Fitting a nanobody to a charged site on a YciI family protein

The site on this YciI family protein, from an unclassified Sphingobium, poses a problem of mixed chemistry. A helical stretch interleaves hydrophobic and charged side chains, and arginines project from the neighbouring strand and loop. A binder has to cover the greasy parts without stranding a charge away from water. All structures and binding changes here are computed from modelled interfaces, and none is measured.

The target sequence: MFIVSLHYIVDLPTVDSHMDAHVAWLKAGLADGWLLVAGRKVPRDGGILIARGVKADIEAKVATDPFVLNGVAEVTLTQFNPSFVADGLEFLKT

The starting nanobody, our first incumbent: EVQLVESGGGLVQAGGSLRLSCVASGIIIDDDVLAWYRQPPGNERDWVATIDDEGTSYADSVKGRFTVSRDNAKNTLYLQMNSLEPEDTATYYCWDLDNDIWGQGTLVTVSS

Here is the predicted structure of the unmutated complex.
Amino acid sequence: MFIVSLHYIVDLPTVDSHMDAHVAWLKAGLADGWLLVAGRKVPRDGGILIARGVKADIEAKVATDPFVLNGVAEVTLTQFNPSFVADGLEFLKT
Amino acid sequence: EVQLVESGGGLVQAGGSLRLSCVASGIIIDDDVLAWYRQPPGNERDWVATIDDEGTSYADSVKGRFTVSRDNAKNTLYLQMNSLEPEDTATYYCWDLDNDIWGQGTLVTVSS
């Protein structure tokens, strides 16, 4: 599994001008099944995605984010094994 | 049922003012990132303004003329529009980013 950390590198007005395109991209990723969770950071300096799949595929998908394409955010990708999960989340271990 | 409902649109002369309201029901919008968008006739939807817990942001085309605010006691988002111009003619939508809920829109027509 992957944690995809987005960090904004532009001002909030510029972030907000691209937000609807970014959210459309998030919805497509959720519908395709590679994206599991997406949310904004608190404080509002970026976002976090939780993704599942092959590393090369996740890298390719993240490269198509309107925030990446328009230079809005920098990406840090962290891979982890979901060895411990809460009841009802066992599907994450497959 | 979760809804955002815009109101306050109408016909106004250039240089005039309007105040739009967006009333939320079924959710509490405290601490949410809330935004106004507008869709001019025959055009794409454009970002107008955003409010969060740290402040507000505005598109360059409305900066200094429009003010976004909220009243948490009334669960309502506002857009005060001053010095209206014909290019401000659009359907205005509110959006709760954190819940991904859009209102149905309110039409603003600015005549010369």
């Amino acid at each position: 599994m992957f944690i995809v950390s987005l960090h904004y590198i532009v001002d909030l007005p510029t972030v907000d001008s691209h937000m609807d395109a970014h959210v459309a991209w998030l919805k497509a990723g959720l519908a395709d099944g590679w994206l599991l969770v997406a949310g904004r950071k608190v404080p509002r300096d970026g976002g976090i995605l939780i993704a599942r799949g092959v590393k090369a595929d996740i890298e390719a998908k993240v490269a198509t984010d309107p925030f990446v394409l328009n230079g809005v955010a920098e990406v840090t990708l962290t891979q982890f094994n979901p060895s411990f999960v809460a009841d009802g989340l066992e599907f994450l271990k497959t | 049922e979760v809804q955002l409902v815009e109101s306050g649109g109408g016909l106004v002369q250039a240089g005039g003012s309007l105040r739009l309201s967006c009333v939320a029901s079924g959710i509490i919008i405290d601490d949410d990132v809330l935004a106004w968008y507008r869709q001019p006739p025959g055009n794409e939807r454009d970002w107008v303004a955003t409010i969060d817990d740290e402040g507000t942001s505005y598109a360059d085309s409305v900066k200094g003329r429009f003010t976004v605010s909220r009243d948490n006691a009334k669960n309502t988002l506002y857009l005060q529009m001053n010095s209206l111009e014909p290019e401000d003619t659009a359907t205005y939508y509110c959006w709760d980013l954190d819940n991904d809920i859009w209102g149905q829109g309110t039409l603003v027509t600015v005549s010369s």

Residues are numbered sequentially along each chain, without an antibody scheme. Every edit is to the binder, and each trial is compared with the incumbent, the best design so far.

The first trial pairs D52->E in CDR2 with D98->L in CDR3, where the aspartates form salt bridges with target R44 and R40, respectively. Predicted binding is weaker. E52 reaches both arginines but nears the like charge of target D16, while L98 finds no steady partner. Either could be costly.

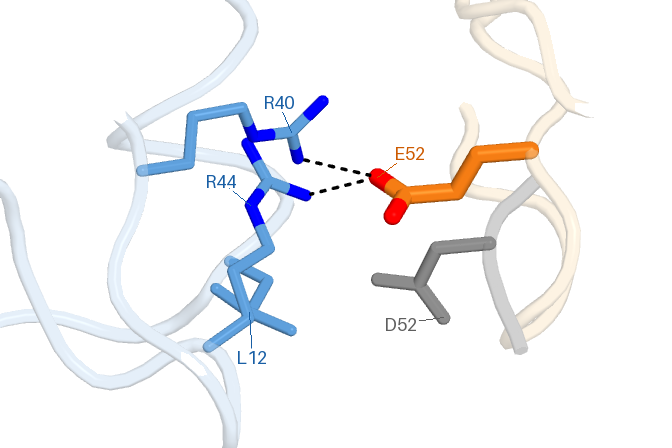
D52->E near target L12, R40 and R44, with the old side chain gray, the new one orange and the target blue. The close-ups each come from a single predicted structure, whose polar contacts are dashed; a bond that most other predictions lack is treated as absent in the text.

Next come V33->A in CDR1, where valine lies against target R40 and R44, and Y58->L in CDR2, where tyrosine grazes target P13. Predicted binding is stronger, and this becomes the incumbent. A33 touches only R40 and L58 stays marginal, but binder E54 now meets target P43 and binder S57 meets target L12. Less bulk may let CDR2 settle closer, though neither edit can claim the credit alone.

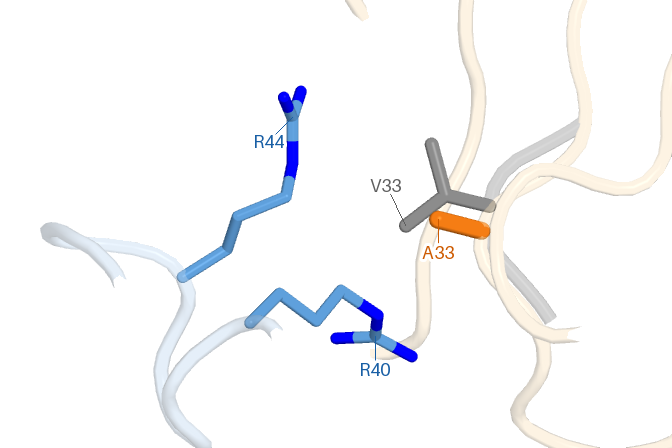
V33->A beside target R40 and R44.

A33->D changes the contact with target R40, while W95->V shrinks the CDR3 ring covering target M19, D20 and V23. Predicted binding is much weaker, and the complex cannot be placed reliably. Valine probably leaves too much of the helix uncovered.

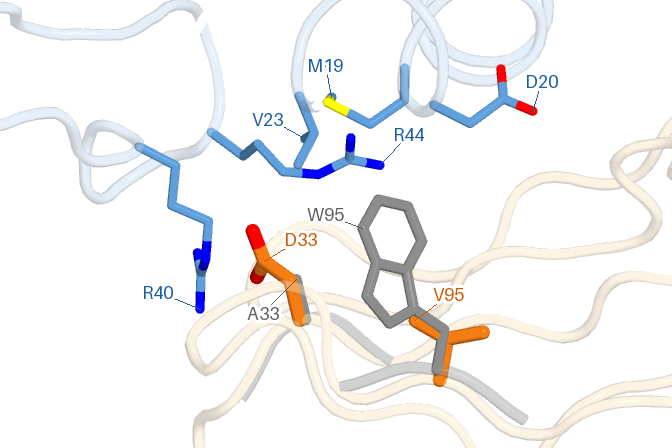
A33->D and W95->V overlaid on the incumbent's pose, near target M19, V23 and R40.

A33->I enlarges that same neighbour of target R40, and L58->G removes a side chain that skims target P13. The result is far weaker predicted binding. I33 regains target R44, but G58 has no steady contact and CDR2 loses target P43 and L12, consistent with bulk at 33 holding the loop away.

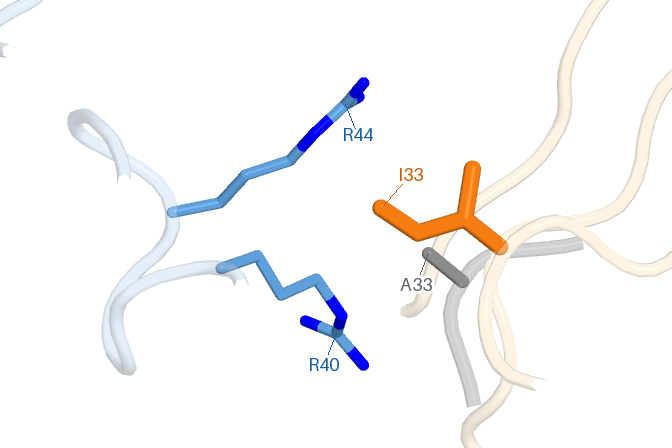
A33->I beside target R40 and R44.

S57 touches target L12 and P13 and hydrogen-bonds to D16, while L97 rests on target M19. With S57->Y and L97->R, predicted binding weakens greatly and no trustworthy pose emerges. Tyrosine may not fit, and arginine may be repelled by target R40.

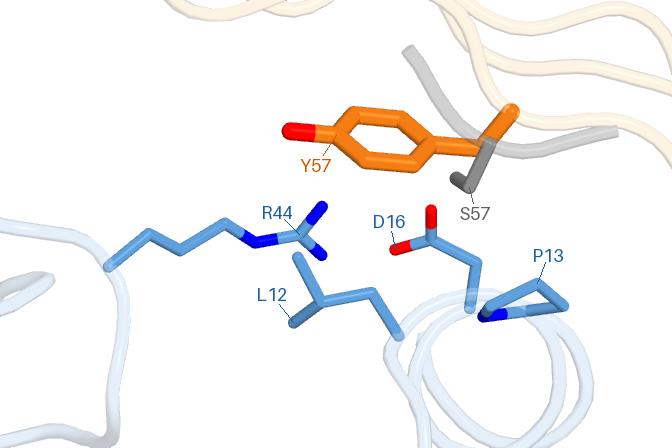
S57->Y near target L12, P13 and D16.

T50->N replaces a hydrogen-bond partner of target D16, and D98->G removes a salt bridge to target R40. Predicted binding is much weaker. The pose is uncertain, so lost polar pairing is only a plausible explanation.

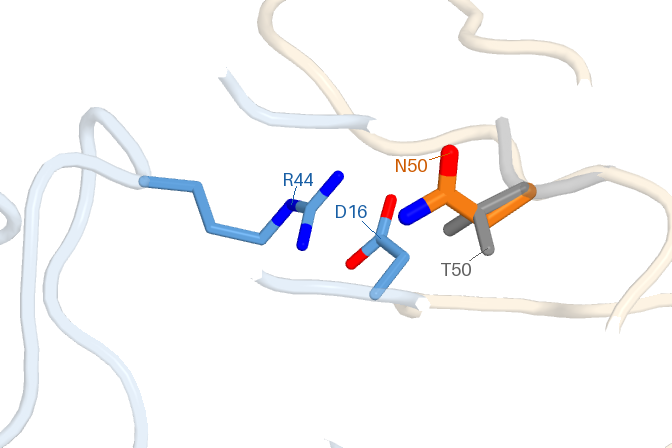
T50->N overlaid on the incumbent's pose, near target D16 and R44.

D52->E lengthens the partner of target R44, alongside S57->L at the serine bonded to target D16. This gives far weaker predicted binding. E52 keeps its salt bridge, but L57 touches only target L12, and binder D31 and A33 lose target R40. Leucine cannot replace the hydroxyl, and the longer acid may displace CDR1.

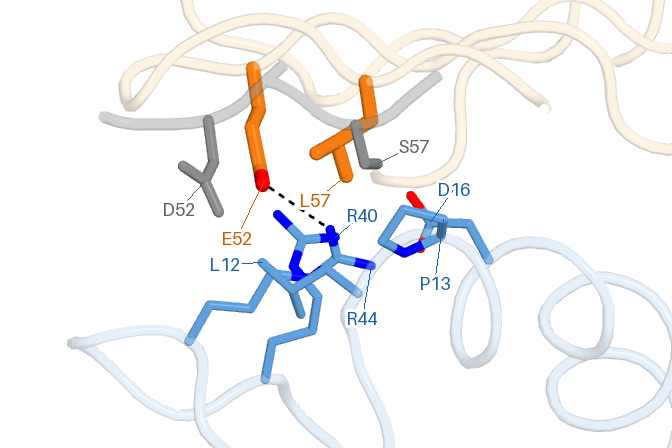
S57->L and D52->E among target L12, D16, R40 and R44.

L58->E puts an acid at the fringe by target P13, and D98->E extends the partner of target R40. Predicted binding drops steeply. Both positions keep their contacts and only binder S57's touch on target L12 goes, which hardly explains so large a change.

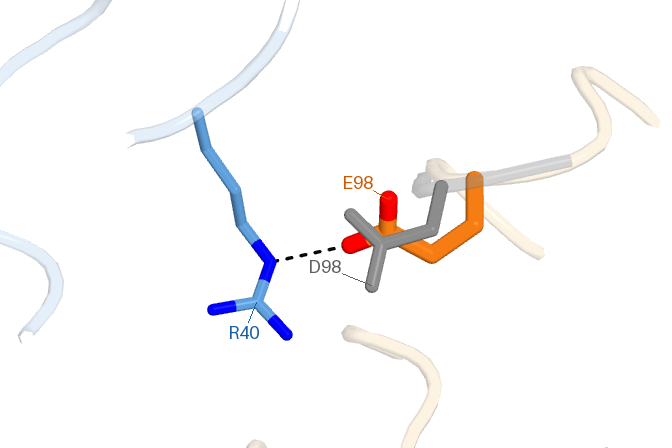
D98->E beside target R40.

A33->G strips the methyl from target R40, while L97->E puts charge against target M19. Predicted binding is much weaker. E97 keeps M19 and pairs with R40, but G33 only brushes that arginine, and the hydrogen bonds from binder D31 to R40 and binder T50 to target D16 disappear. The added salt bridge apparently cannot repay those losses.

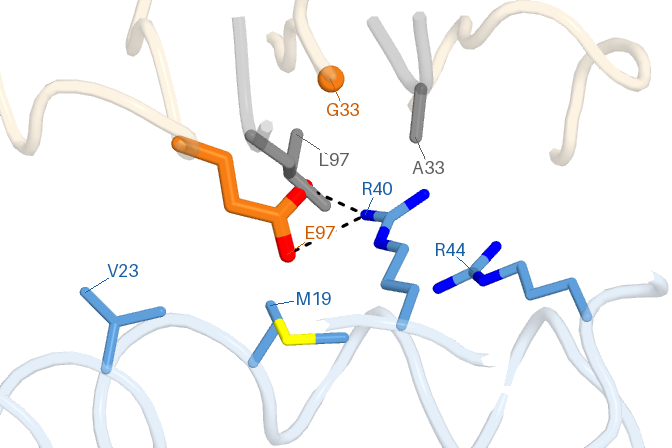
L97->E and A33->G near target M19, R40 and R44.

T50->S and S57->F alter the hydroxyl-bearing residues bonded to target D16. Far weaker predicted binding follows. S50 keeps its bond but loses its packing, and F57 touches only target L12, suggesting that D16 is less well enclosed.

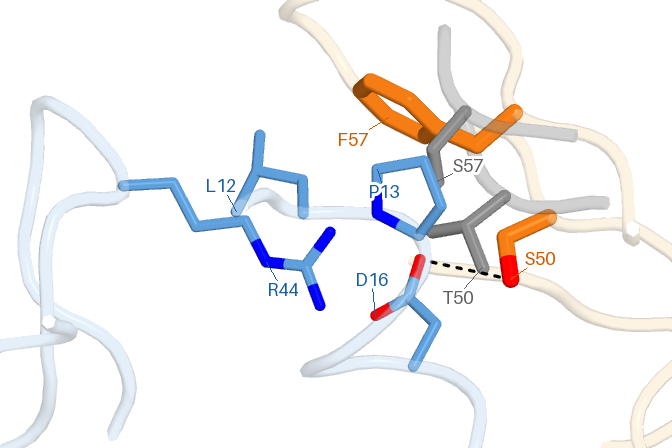
S57->F and T50->S around target L12, P13 and D16.

S57->N offers target D16 an amide instead of a hydroxyl, and W95->Y puts a smaller ring over target M19, D20 and V23. Predicted binding is much weaker, with no dependable pose. Keeping the general chemistry may not suffice when the shape changes.

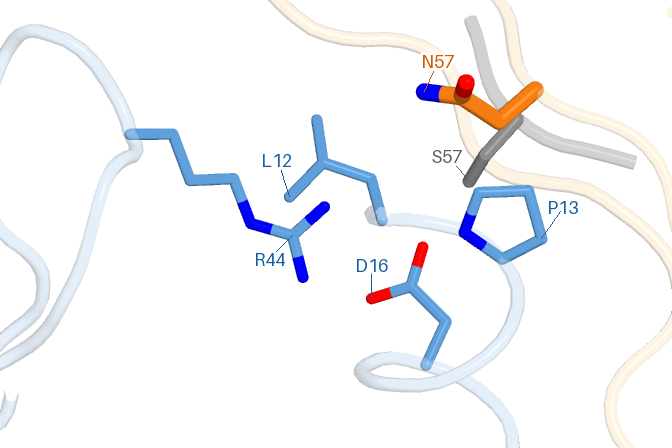
S57->N near target L12, P13 and D16.

D52->G and D100->N, the latter in CDR3, remove the charges paired with target R44 and K27. Predicted binding falls sharply and the placement becomes unclear. Asparagine keeps roughly aspartate's shape, but neither replacement can form a salt bridge, which likely matters.

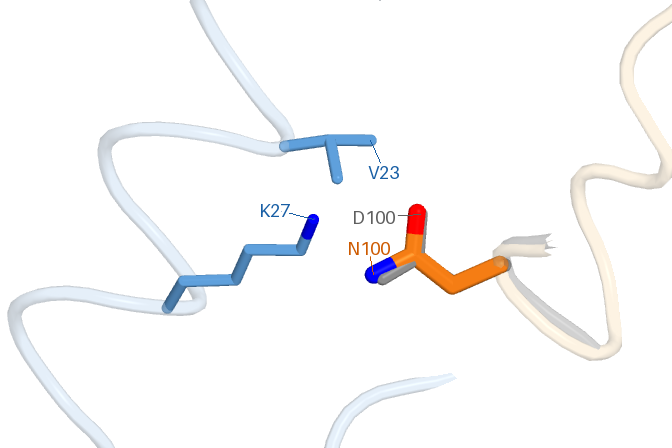
D100->N overlaid on the incumbent's pose, near target V23 and K27.

D52->R reverses the charge facing target R44, with W95->Y again altering the cover over target M19, D20 and V23. Predicted binding is far weaker and no pose is convincing. Repulsion between arginines is plausible, but the smaller ring could contribute.

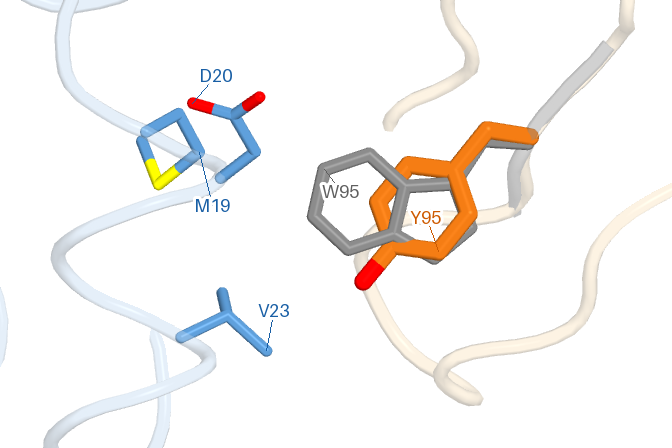
W95->Y overlaid on the incumbent's pose, near target M19, D20 and V23.

L58->N, at the edge of target P13, accompanies D98->E opposite target R40. Predicted binding weakens greatly, leaving no reliable contacts to read. As in the earlier pairing with E58, the longer acid and a polar residue at 58 cannot be separated.

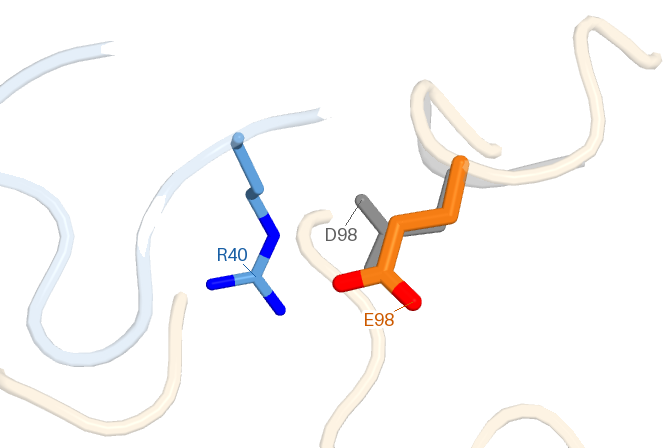
D98->E overlaid on the incumbent's pose, beside target R40.

L58->M changes the slight contact with target P13, and L97->Y puts a ring where leucine meets target M19. Predicted binding is stronger, and both edits pass into a new incumbent. M58 remains peripheral, whereas Y97 touches both M19 and target R40. Binder D53 gains a salt bridge to R40, though binder S57 loses P13. A ring suits both methionine and the flat guanidinium group, making Y97 the likelier contributor, although it is never tested alone.

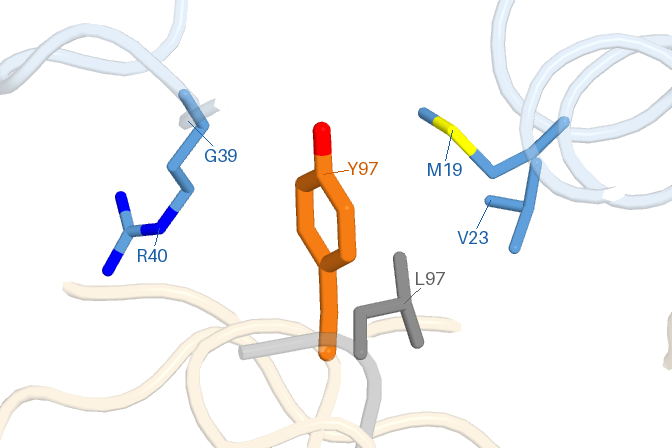
L97->Y among target M19, V23, G39 and R40.

T50->V swaps the hydroxyl bonded to target D16 for a methyl, and E54->D shortens the residue against target P43. Predicted binding is much weaker. D54 keeps P43, but V50 merely touches D16, and a salt bridge from binder R45 to target D20 is lost. Covering a carboxylate without bonding to it is probably expensive.

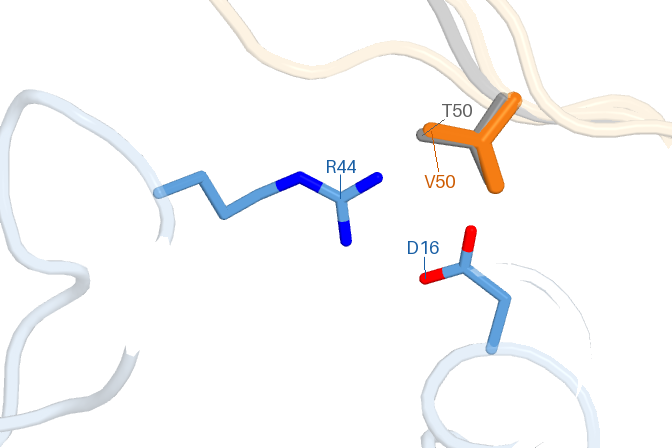
T50->V near target D16 and R44.

D52->Y and D53->M replace the acids paired with target R44 and R40. The outcome is far weaker predicted binding. Y52 lies against target L12 and R44, while M53 makes no lasting contact. Packing seems a poor substitute for charge here.

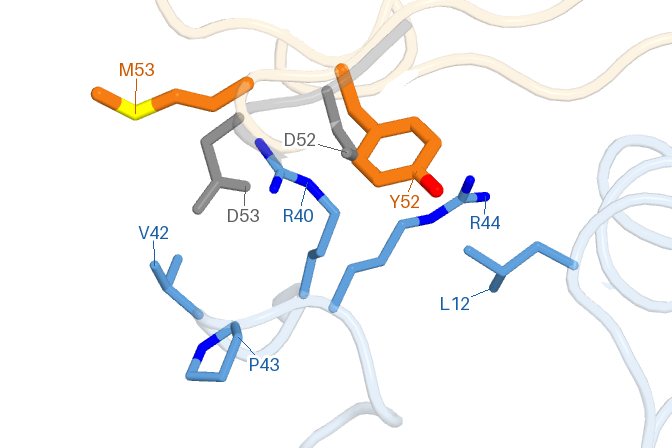
D52->Y and D53->M near target L12, R40 and R44.

D98->T and D100->Y take away the CDR3 salt bridges to target R40 and K27. Predicted binding drops heavily, with no credible pose, perhaps because the loop loses its charged anchors.

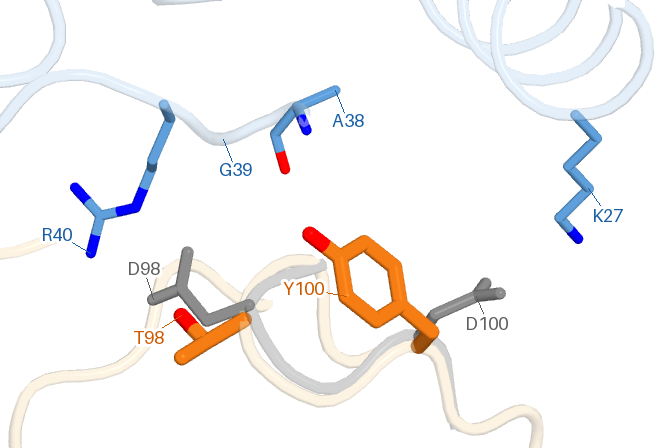
D100->Y and D98->T overlaid on the incumbent's pose, near target K27 and R40.

D52->Q neutralises the partner of target R44, while S57->V replaces the serine that touches target L12 and bonds to D16. Predicted binding is much weaker. Q52 touches target R40 and hydrogen-bonds to R44, and V57 covers L12 and P13. The extra packing apparently cannot offset the lost salt bridge and hydroxyl.

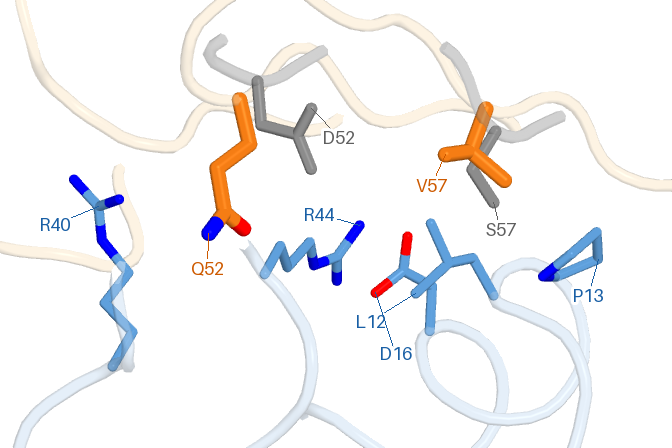
S57->V and D52->Q among target L12, P13, D16, R40 and R44.

The best design therefore carries V33->A, Y58->M (by way of leucine) and L97->Y. Its predicted binding is stronger than the start's, with moderate confidence in the modelled interface.

The final sequence: EVQLVESGGGLVQAGGSLRLSCVASGIIIDDDALAWYRQPPGNERDWVATIDDEGTSMADSVKGRFTVSRDNAKNTLYLQMNSLEPEDTATYYCWDYDNDIWGQGTLVTVSS

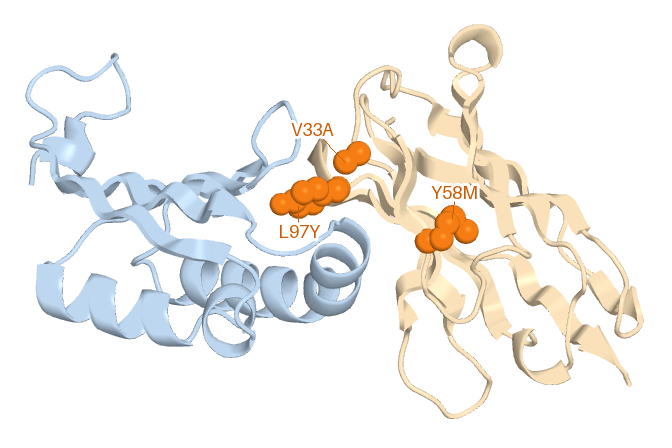
The final complex, with the target pale blue, the binder pale orange and side chains that differ from the start as orange spheres.

Since the edits all come in pairs, preferences at single positions remain inferences. The predictions favor acids facing the target's basic residues: binder D52 for R44, D53 and D98 for R40, and D100 for K27. They favor small hydroxyl residues, T50 and S57, around target D16, and aromatic cover from W95 over target M19 and V23 and from Y97 over M19 and R40. Alanine suits position 33, and leucine or methionine the fringe at 58. The unedited framework contributes W47 against target P13, D16 and S17, with Y37 and R45 at target D20. The predictions argue against lengthening or neutralising the aspartates at 52 and 98, shrinking W95, putting charge at 97, or trading the hydroxyls at 50 and 57 for hydrophobic bulk.